The target is a GCN5 family acetyltransferase from Actinomycetes, and the chain shown may be only one domain of it: MTSDDAPTAAAPLDRIAGSGAMLRDQLVLELDGRVVGDILVRVEDAWAQREVAHLAVGTQAELGWTLDPAVGGRGLATEAVRAALRIAFEGLGVRRVVASAFADNAPSLRLAERVGVRRESYAVADSLHRDLGWMDGVGYALLAEEWAARA
The starting design is an antibody Fv, a heavy and a light chain, with residues numbered straight along each chain: VH: EVQLLESGGGLVQPGGSLRLSCAASGFRISIFLMAWVRQAPGKGLEWVSRINGEDGKTHYADSVKGRFTISRDNSKNTLYLQMNSLRAEDTAVYYCAGPNIFVIRLGDPNGYGEFAHWGQGTLVTVSS VL: DIQMTQSPSSLSASVGDRVTITCRASQSISSYLAWYQQKPGKAPKLLIYKASNLQTGVPSRFSGSGSGTEFSLTISGLQPDDFATYYCQQYYSNVYTFGQGTKVEIK

In silico complex, binder last:
């Protein structure tokens, strides 16, 4: 199962378990030694009131994936997203992961639900698709304690 | 950026003990395979021990089995090697090593066993 | 344990040469083989993983090939920075082993 067309290339993340506005934040996916996609793991700050903003630094990650159709089937897309979740929670120590998709992207919605991220929002006409114009978006999230409970 | 910094090396008599530490930064070691690799002066590389990321299982080279223990403290992001009953042939520079953390390898049951990240090494000398 | 045997143990070559180092495993390791470069006083540097995949940041003059029991590392157009010792390593089993090393010296 795939969510989007695969990118032509992916670069290593510059920022893992740290902060910085210029860091790269993509993980390379390989299948049989070939690059077949990437997963964005962008560490970001949570919103916070000024007095406690320093405690919210680097506490959330945005996940996004671009998968080559070749990873469709065989559970490979699920494997990839679960590995990225483990890196975000356990490798980078974030407390919350978010992801979003176009509402009509059924493969990505099914994948998000299969890996166990929780649907939190539906946003009317909030996202611009390159061919279809303004589309609805679906937001997903998972907390570190929810991740730990499922392990 | 990924860094591995070893410490705890030194001079010790045969039969003695040392504990090596490897402080990691730029990633959390809790989910990655980590290893110790040593190199005796003028000799080649010898793998010593590894600890699996997810399940924490440990493996040892026959030359150290029963004498050395690899462990980690995930809260301190630090890998350890407890070395007991040291012998002259244990004299070496000891390297902490970790995998390529920027790549997810799909459908690969043997995963990450190559070492993309190395510390600078710490010297252990076992001499009377 | 899976024994890894490198050949040659040393070689002399000139800048611009093409050199090939071989590594033989005592049993099949599929493609689970890595190559490292090491200079005196420095930690090893990963060049190649899974027999033929070039590690990020490694010059394309390095290439790896092989599977099963026979593997090779080739340096096409040897540069002054390439004079070093090279090691292969299997990671097919959970007990890792290195080859004994190949020293590449300037002629």
């Amino acid at each position: 199962m795939t969510s989007d067309d695969a990118p032509t290339a992916a670069a290593p993340l510059d920022r893992i378990a740290g902060s910085g506005a210029m860091l790269r934040d993509q993980l390379v996916l390989e299948l049989d030694g070939r690059v077949v996609g990437d997963i964005l793991v962008r560490v970001e700050d949570a919103w916070a009131q000024r007095e406690v903003a320093h405690l919210a630094v680097g506490t959330q990650a945005e996940l996004g994936w671009t998968l080559d159709p070749a990873v469709g089937g065989r559970g490979l897309a699920t494997e990839a997203v679960r590995a990225a979740l483990r890196i975000a929670f356990e490798g980078l120590g974030v407390r919350r992961v978010v992801a979003s998709a176009f509402a009509d992207n059924a493969p990505s919605l099914r994948l998000a639900e299969r890996v166990g991220v929780r649907r939190e929002s539906y946003a009317v006409a909030d996202s611009l698709h390159r061919d279809l114009g303004w589309m609805d978006g679906v937001g997903y999230a998972l907390l570190a304690e929810e991740w730990a409970a499922r392990a | 950026e990924v860094q591995l910094l070893e410490s705890g090396g030194g001079l010790v008599q045969p039969g003695g003990s040392l504990r090596l530490s490897c402080a990691a930064s730029g990633f959390r070691i809790s989910i990655f395979l980590m290893a110790w690799v040593r190199q005796a002066p003028g000799k080649g590389l010898e793998w010593v021990s590894r600890i699996n990321g997810e399940d924490g299982k440990t493996h040892y080279a026959d030359s150290v089995k029963g004498r050395f223990t690899i462990s980690r403290d995930n809260s301190k992001n630090t890998l350890y090697l407890q070395m007991n009953s040291l012998r002259a042939e244990d004299t070496a520079v000891y390297y902490c090593a970790g995998p390529n953390i920027f790549v997810i390898r799909l459908g690969d049951p043997n995963g990450y066993g190559e070492f993309a990240h190395w510390g600078q090494g710490t010297l252990v000398t076992v001499s009377s | 344990d899976i024994q890894m045997t490198q050949s040659p143990s040393s070689l002399s070559a000139s800048v611009g040469d093409r050199v090939t180092i071989t590594c033989r495993a005592s049993q099949s390791i599929s493609s689970y083989l890595a190559w490292y470069q090491q200079k005196p006083g420095k930690a090893p540097k990963l060049l190649i993983y899974k027999a033929s995949n070039l590690q990020t940041g490694v010059p394309s003059r390095f290439s790896g090939s092989g599977s099963g029991t026979e593997f090779s590392l080739t340096i096409s157009g040897l540069q002054p920075d390439d004079f070093a010792t090279y090691y292969c390593q299997q990671y097919y089993s959970n007990v890792y082993t290195f080859g004994q090393g190949t020293k590449v010296e300037i002629k």
Every structure and outcome described here was computed by a structure prediction model, and none has been checked in the laboratory.

The first design carried three mutations: heavy E114D, light Y49S and light V95P. Heavy E114, late in CDR-H3, and light V95, in CDR-L3, had no steady contact with the target. Light Y49, a framework residue, did: it hydrogen-bonded to target E30 and packed against it. Heavy E114D/light Y49S/V95P was predicted to strengthen binding to the target, and it became the template. The contacts do not explain why. Light S49 lost the hold on E30, while D114 and P95 still touched nothing steadily. The one new contact was light N53 packing on target G33, and the three mutations cannot be separated.

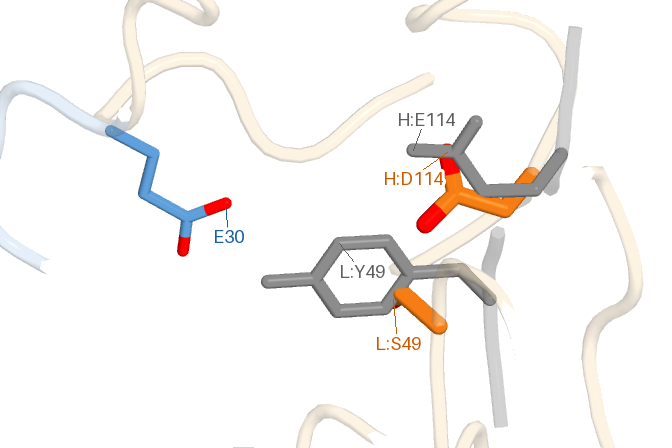
Light Y49S and heavy E114D, with the old side chains in gray, the new ones in orange and target E30 in blue. Here and below, any dashes link polar atoms that lie close in one sampled model; only those that persist from model to model count as bonds in the text.

The next design combined heavy R28H and R105D. R28, in CDR-H1, packed on target E90 and G91 and shared a backbone-to-backbone hydrogen bond with G91. R105, in CDR-H3, packed on target E30 and formed a salt bridge with it. Judged against the template, R28H/R105D was predicted to confer greatly diminished binding, so the template stayed as it was. The model could not place this binder with any confidence, which leaves no new contacts to read. A likely contributor is R105D, which put a negative charge where a positive one had faced the negative E30. How much R28H added is unknown.

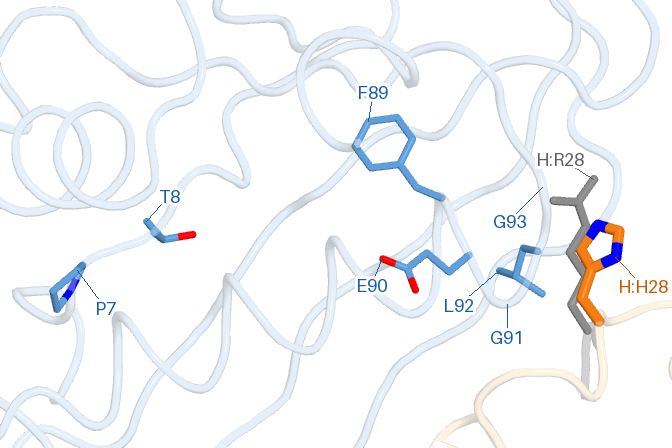
Heavy R28H, drawn with target residues P7, T8, F89, E90, G91, L92 and G93.

Two CDR-H3 mutations came next, heavy I104Y and G107D. I104 was buried among target L27, L29, A83 and I87, and its backbone hydrogen-bonded with the backbones of V28 and E30. G107, which has no side chain, used its backbone to hydrogen-bond to target E79. Here's my read on I104Y/G107D: probably a large loss in affinity, by the model's prediction, and the template was kept. Y104 held on to most of its neighbors and both backbone bonds, and gained a hydrogen bond to E79, but it lost I87. D107 gave up E79, packed on target L31 and hydrogen-bonded to the backbone of D32. The binder also shifted, with heavy L106 trading A80 for L31. One plausible cause is that D107 brought a negative charge close to the negative D32.

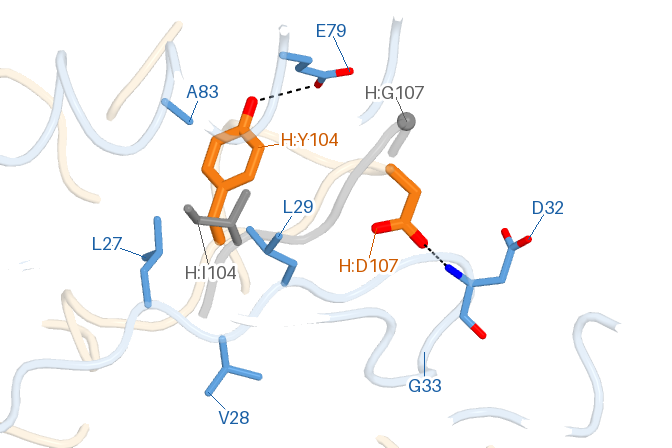
Heavy I104Y and G107D, drawn with target residues L27, V28, L29, D32, G33, E79 and A83.

Heavy F102K and G107Y were then tried together on the same template. F102, also in CDR-H3, packed its ring on target I16 and shared a backbone-to-backbone hydrogen bond with V28. G107 still made its backbone bond to E79. Computed F102K/G107Y vs. the template; the outcome was strongly negative for predicted binding, and the design was dropped. No trustworthy placement came back, so the new contacts are unknown. A large side chain at 107, where glycine had none, may have been hard to fit beside the target, though F102K could share the blame.

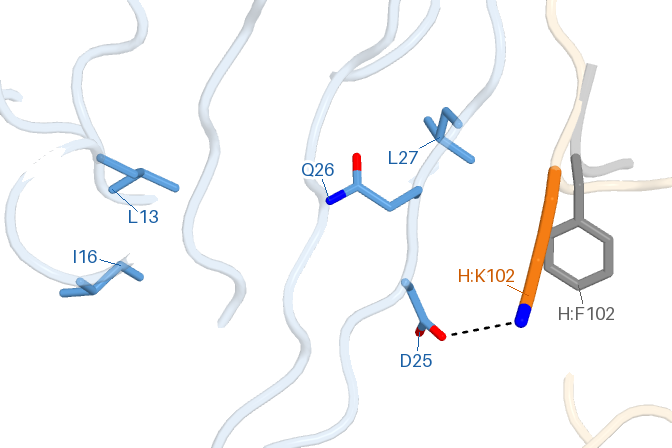
Heavy F102K, drawn with target residues L13, I16, D25, Q26 and L27.

A single mutation followed, heavy L106R. L106 sits in CDR-H3, where it packed on target E79 and A80 while its backbone paired with that of E30. L106R was predicted to weaken binding to the target severely, and the template did not change. Because nothing else was altered, this result belongs to position 106 alone. The predicted pose was too uncertain to show what R106 touched. Arginine is longer than leucine and charged, so it probably suited this partly greasy contact poorly.

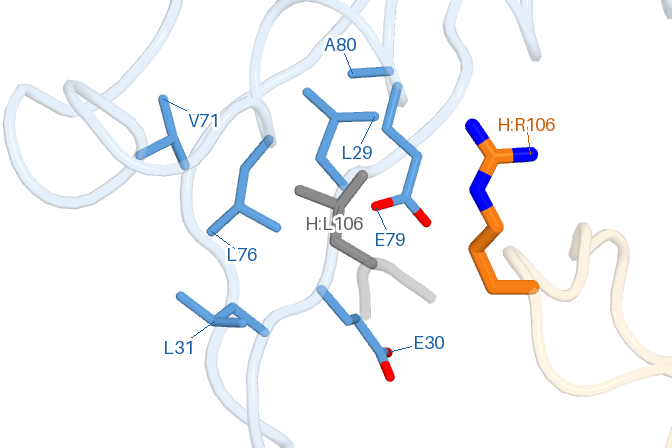
Heavy L106R, laid onto the earlier design's pose, with target residues L29, E30, L31, V71, L76, E79 and A80.

Three heavy-chain mutations made up the next design: G26P, F102I and G107Y. G26, in CDR-H1, only grazed target I16. F102 packed on that same isoleucine and held V28 through its backbone, and G107 bonded to E79 through its own. Judged against the template, G26P/F102I/G107Y was predicted to confer much poorer binding, and it was not carried forward. Again the model settled on no reliable pose. F102I kept a greasy side chain at 102, so loss of hydrophobic character there is not a sufficient explanation. G107Y was common to this design and the F102K one, which makes its added bulk a reasonable suspect, but no more than that.

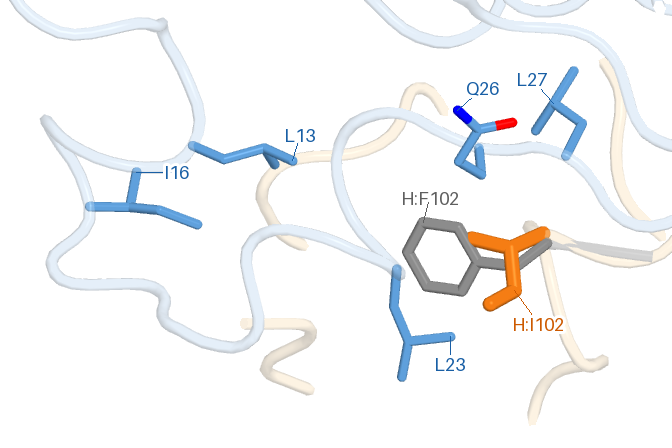
Heavy F102I, drawn with target residues L13, I16, L23, Q26 and L27.

Heavy R28V, I31K and F102M were the next set. R28 and F102 had the contacts already described, with E90 and G91 and with I16 and V28 respectively. I31, in CDR-H1, packed on target R86, I87, E90 and G91, and its backbone hydrogen-bonded to R86. Here's my read on R28V/I31K/F102M: probably a heavy loss in affinity, as predicted, with the template left in place. The binder's position could not be predicted with confidence. I31K replaced a greasy side chain with a charged one in a spot where the isoleucine had been well packed, which may have hurt. The three effects cannot be told apart.

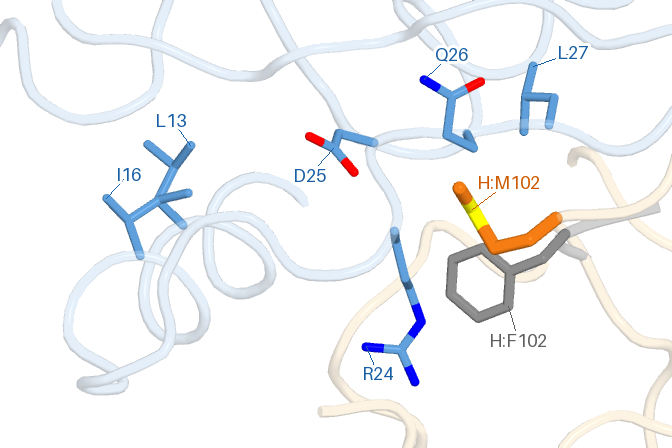
Heavy F102M, drawn with target residues L13, I16, R24, D25, Q26 and L27.

Next, heavy S30G was paired with L106Y. S30, in CDR-H1, made only slight contact with target E90, whereas L106 packed on E79 and A80 and paired with E30 through its backbone. Computed S30G/L106Y vs. the template; the outcome was strongly negative for predicted binding, and the template stood. No dependable pose emerged. Tyrosine is bulkier and more polar than leucine, so L106Y is the likelier culprit, given that L106R had been damaging on its own. S30G was never tested separately.

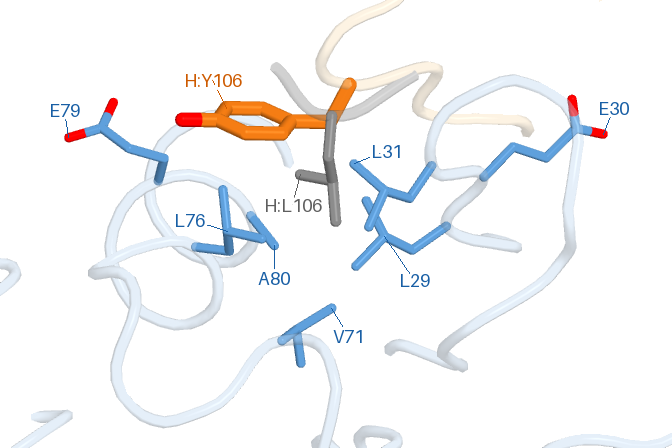
Heavy L106Y, drawn with target residues L29, E30, L31, V71, L76, E79 and A80.

The following design joined heavy F115Y to light S49Y, which put back the tyrosine of the starting design. Neither heavy F115, at the end of CDR-H3, nor light S49 had a steady target contact. F115Y/light S49Y was predicted to strengthen binding to the target, and it became the new template. Light Y49 recovered its hydrogen bond to E30, heavy Y115 still touched nothing steadily, and the binder shifted so that heavy R28 packed on target L92. The regained polar contact with E30 may have helped. Yet light Y49S had also been part of an improved design, so the value of this position remains unsettled.

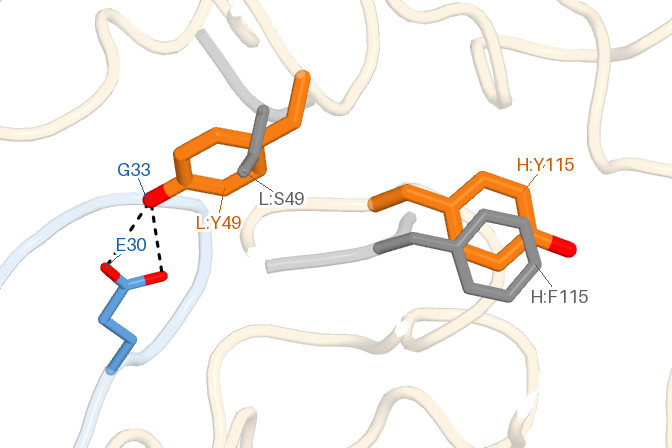
Light S49Y and heavy F115Y, drawn with target residues E30 and G33.

Heavy G26K was then tested alone. In the new template, G26 had no steady contact with the target. Judged against the template, G26K was predicted to confer no real change in binding, and it was not carried forward. K26 did reach the target, packing on L23. That extra contact apparently added little, perhaps because a charged side chain gains little from a greasy neighbor.

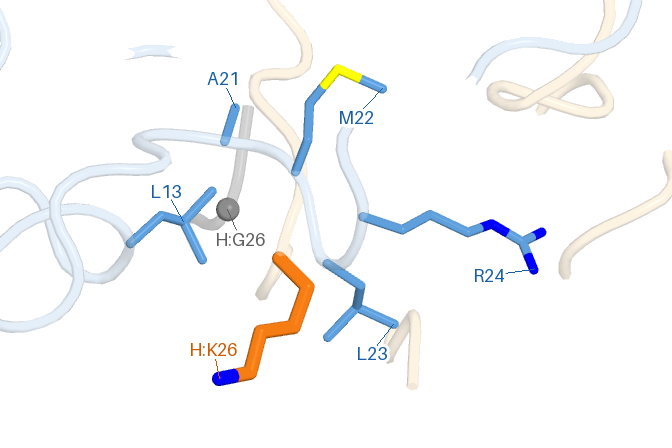
Heavy G26K, drawn with target residues L13, A21, M22, L23 and R24.

Another single mutation came next, heavy R28N. R28 was now packing on target G91 and L92. Here's my read on R28N: probably no real difference in affinity, according to the prediction, so the template kept its arginine. N28 still packed on G91, and its side chain hydrogen-bonded to that residue's backbone. The pose moved, however, and heavy S30 lost its hydrogen bond to the backbone of E90. The gain and the loss may simply have offset each other.

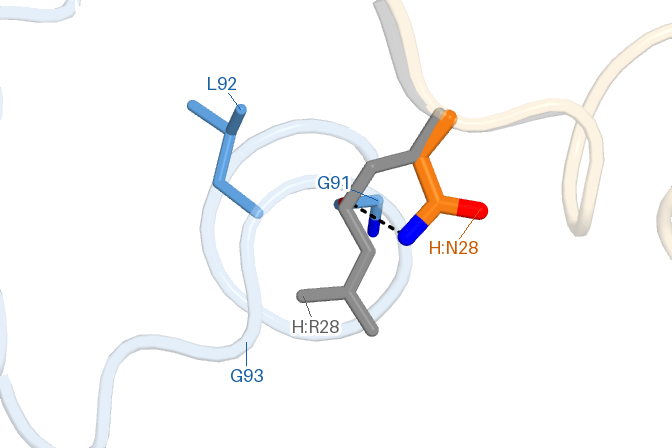
Heavy R28N, drawn with target residues G91, L92 and G93.

Heavy I31N, E54D and V103M were introduced together. I31 packed on R86, I87, E90 and G91. E54, in CDR-H2, packed on target R86 and formed a salt bridge with it, and V103, in CDR-H3, packed on E30. Computed I31N/E54D/V103M vs. the template; the outcome was negative for predicted binding, and the design was set aside. N31 kept only R86, D54 hardly reached R86, and M103 still packed on E30. The binder shifted, and heavy R28 lost L92. Aspartate carries the same charge as glutamate on a shorter side chain, which probably explains the lost salt bridge, though not necessarily the whole outcome.

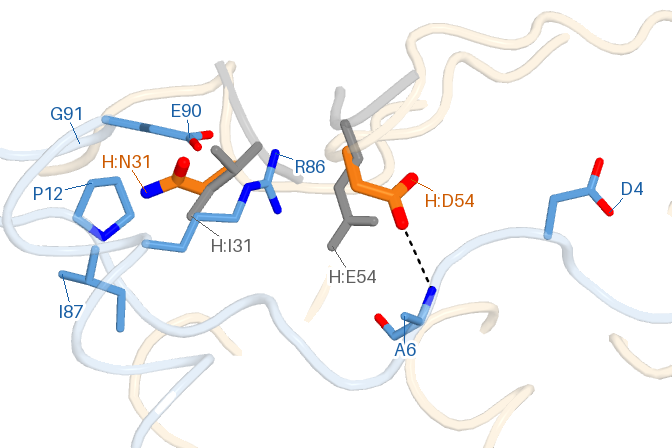
Heavy I31N and E54D, with the old binder laid onto the new pose, and target residues D4, A6, P12, R86, I87, E90 and G91.

Heavy S30P was next, on its own. In the template, the S30 side chain hydrogen-bonded to the backbone of target E90. S30P was predicted to strengthen binding to the target, and it became the template. The contacts give no reason for this. P30 lost the hydrogen bond and merely brushed R86, while the binder as a whole shifted. The credit does belong to this mutation, since it was the only one made, but its mechanism is not visible.

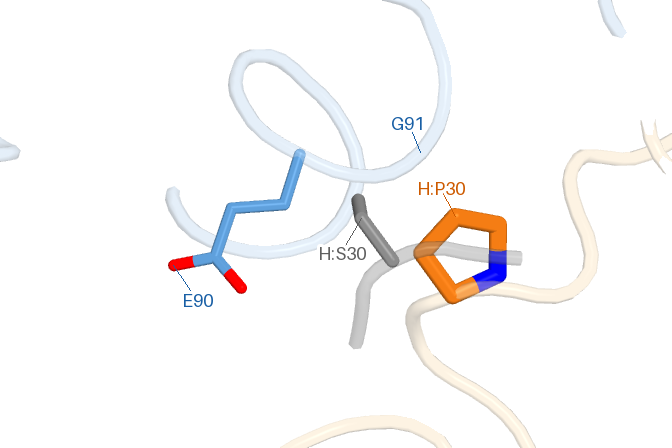
Heavy S30P, drawn with target residues E90 and G91.

On that template, heavy P30E, V103S and L106K were combined. P30 barely met R86, V103 packed on E30, and L106 packed on E79 and A80 with its backbone paired to E30. Judged against the template, P30E/V103S/L106K was predicted to confer far weaker binding, and the template was retained. The model gave no pose worth interpreting. L106K, like L106R before it, swapped a greasy side chain for a long charged one, which is the most likely source of trouble. P30E and V103S may have contributed.

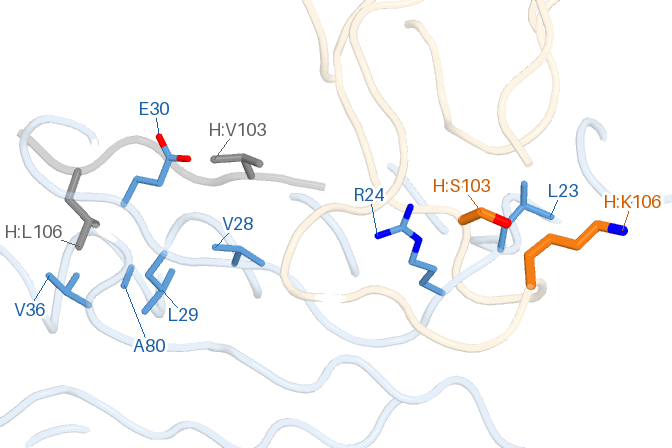
Heavy L106K and V103S, laid onto the earlier design's pose, with target residues L23, R24, V28, L29, E30, V36 and A80.

Heavy F27S, E54D and L106M followed. F27, in CDR-H1, had no steady contact. E54 held R86 by packing and a salt bridge, and L106 kept its place against E79 and A80. Here's my read on F27S/E54D/L106M: probably a loss in affinity, by prediction, and the template was unchanged. M106 kept the backbone pairing with E30 and packed on L29, V71, L76 and A80, while heavy F32 gained I87 as the pose shifted. D54 again scarcely touched R86. Its shorter side chain and the missing salt bridge offer a plausible reason, though F27S and L106M remain possible contributors.

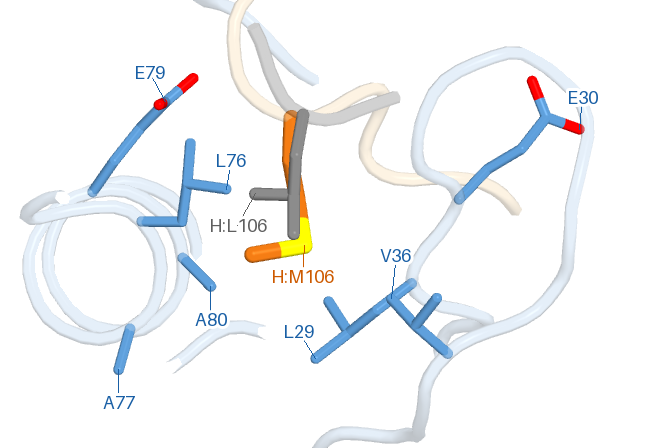
Heavy L106M, drawn with target residues L29, E30, V36, L76, A77, E79 and A80.

Heavy I31D and L106W were also tried on this template. I31 no longer had a steady target contact after the shift that came with S30P, but L106 still packed on E79 and A80 and paired with E30. Computed I31D/L106W vs. the template; the outcome was strongly negative for predicted binding, so the template survived. No confident placement was found. Tryptophan is hydrophobic but much larger than leucine, so size may have been the problem at 106. I31D cannot be excluded.

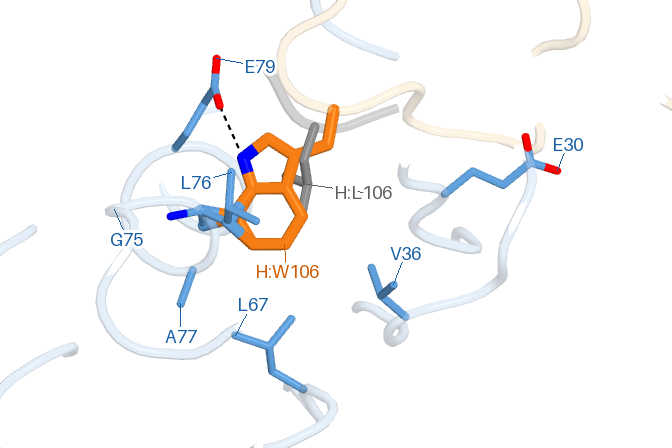
Heavy L106W, drawn with target residues E30, V36, L67, G75, L76, A77 and E79.

That was the last trial, and the design made by S30P is the overall best, predicted to bind far better than the starting design. It differs from the start by heavy S30P, E114D and F115Y and light V95P: VH: EVQLLESGGGLVQPGGSLRLSCAASGFRIPIFLMAWVRQAPGKGLEWVSRINGEDGKTHYADSVKGRFTISRDNSKNTLYLQMNSLRAEDTAVYYCAGPNIFVIRLGDPNGYGDYAHWGQGTLVTVSS VL: DIQMTQSPSSLSASVGDRVTITCRASQSISSYLAWYQQKPGKAPKLLIYKASNLQTGVPSRFSGSGSGTEFSLTISGLQPDDFATYYCQQYYSNPYTFGQGTKVEIK

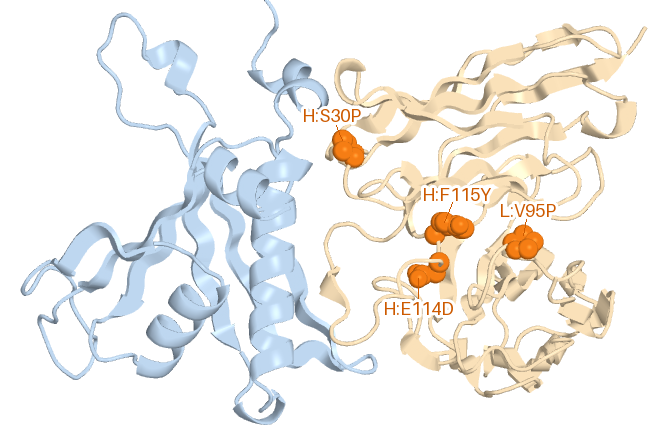
The whole final complex, with the target in pale blue, the binder in pale orange and the side chains that differ from the start as orange spheres.

Taken together, the predictions favor a binder that holds this target mainly through heavy CDR-H3, residues 102 to 107, lying along target strand residues 27 to 30 and the nearby helix residues E79, A80 and A83. Position 106 gives the clearest lesson. They favor leucine there: arginine alone was very damaging, and designs with tyrosine, lysine, tryptophan or methionine all did worse, though each of those had partners. At 104, a greasy isoleucine suits the pocket of L27, L29 and A83. At 105, a positive charge suits E30, and a negative one is best avoided. Glycine looks preferable at 107, and phenylalanine at 102, but every change at those positions was made in company, so the evidence is suggestive. The same caution applies to valine at 103.

Outside CDR-H3, glutamate at heavy 54 appears worth keeping for its salt bridge with R86, since both designs with the shorter aspartate lost that bridge and ranked lower, again alongside other mutations. CDR-H1 was more forgiving in places. Lysine at 26 and asparagine at 28 made no real difference alone, and proline at 30 helped, for reasons the contacts do not show. Polar or charged replacements for I31 appeared only in designs that did worse, so they are poor first choices. Light Y49 offers E30 a hydrogen bond, but its worth is uncertain, because designs improved both when it was lost and when it returned.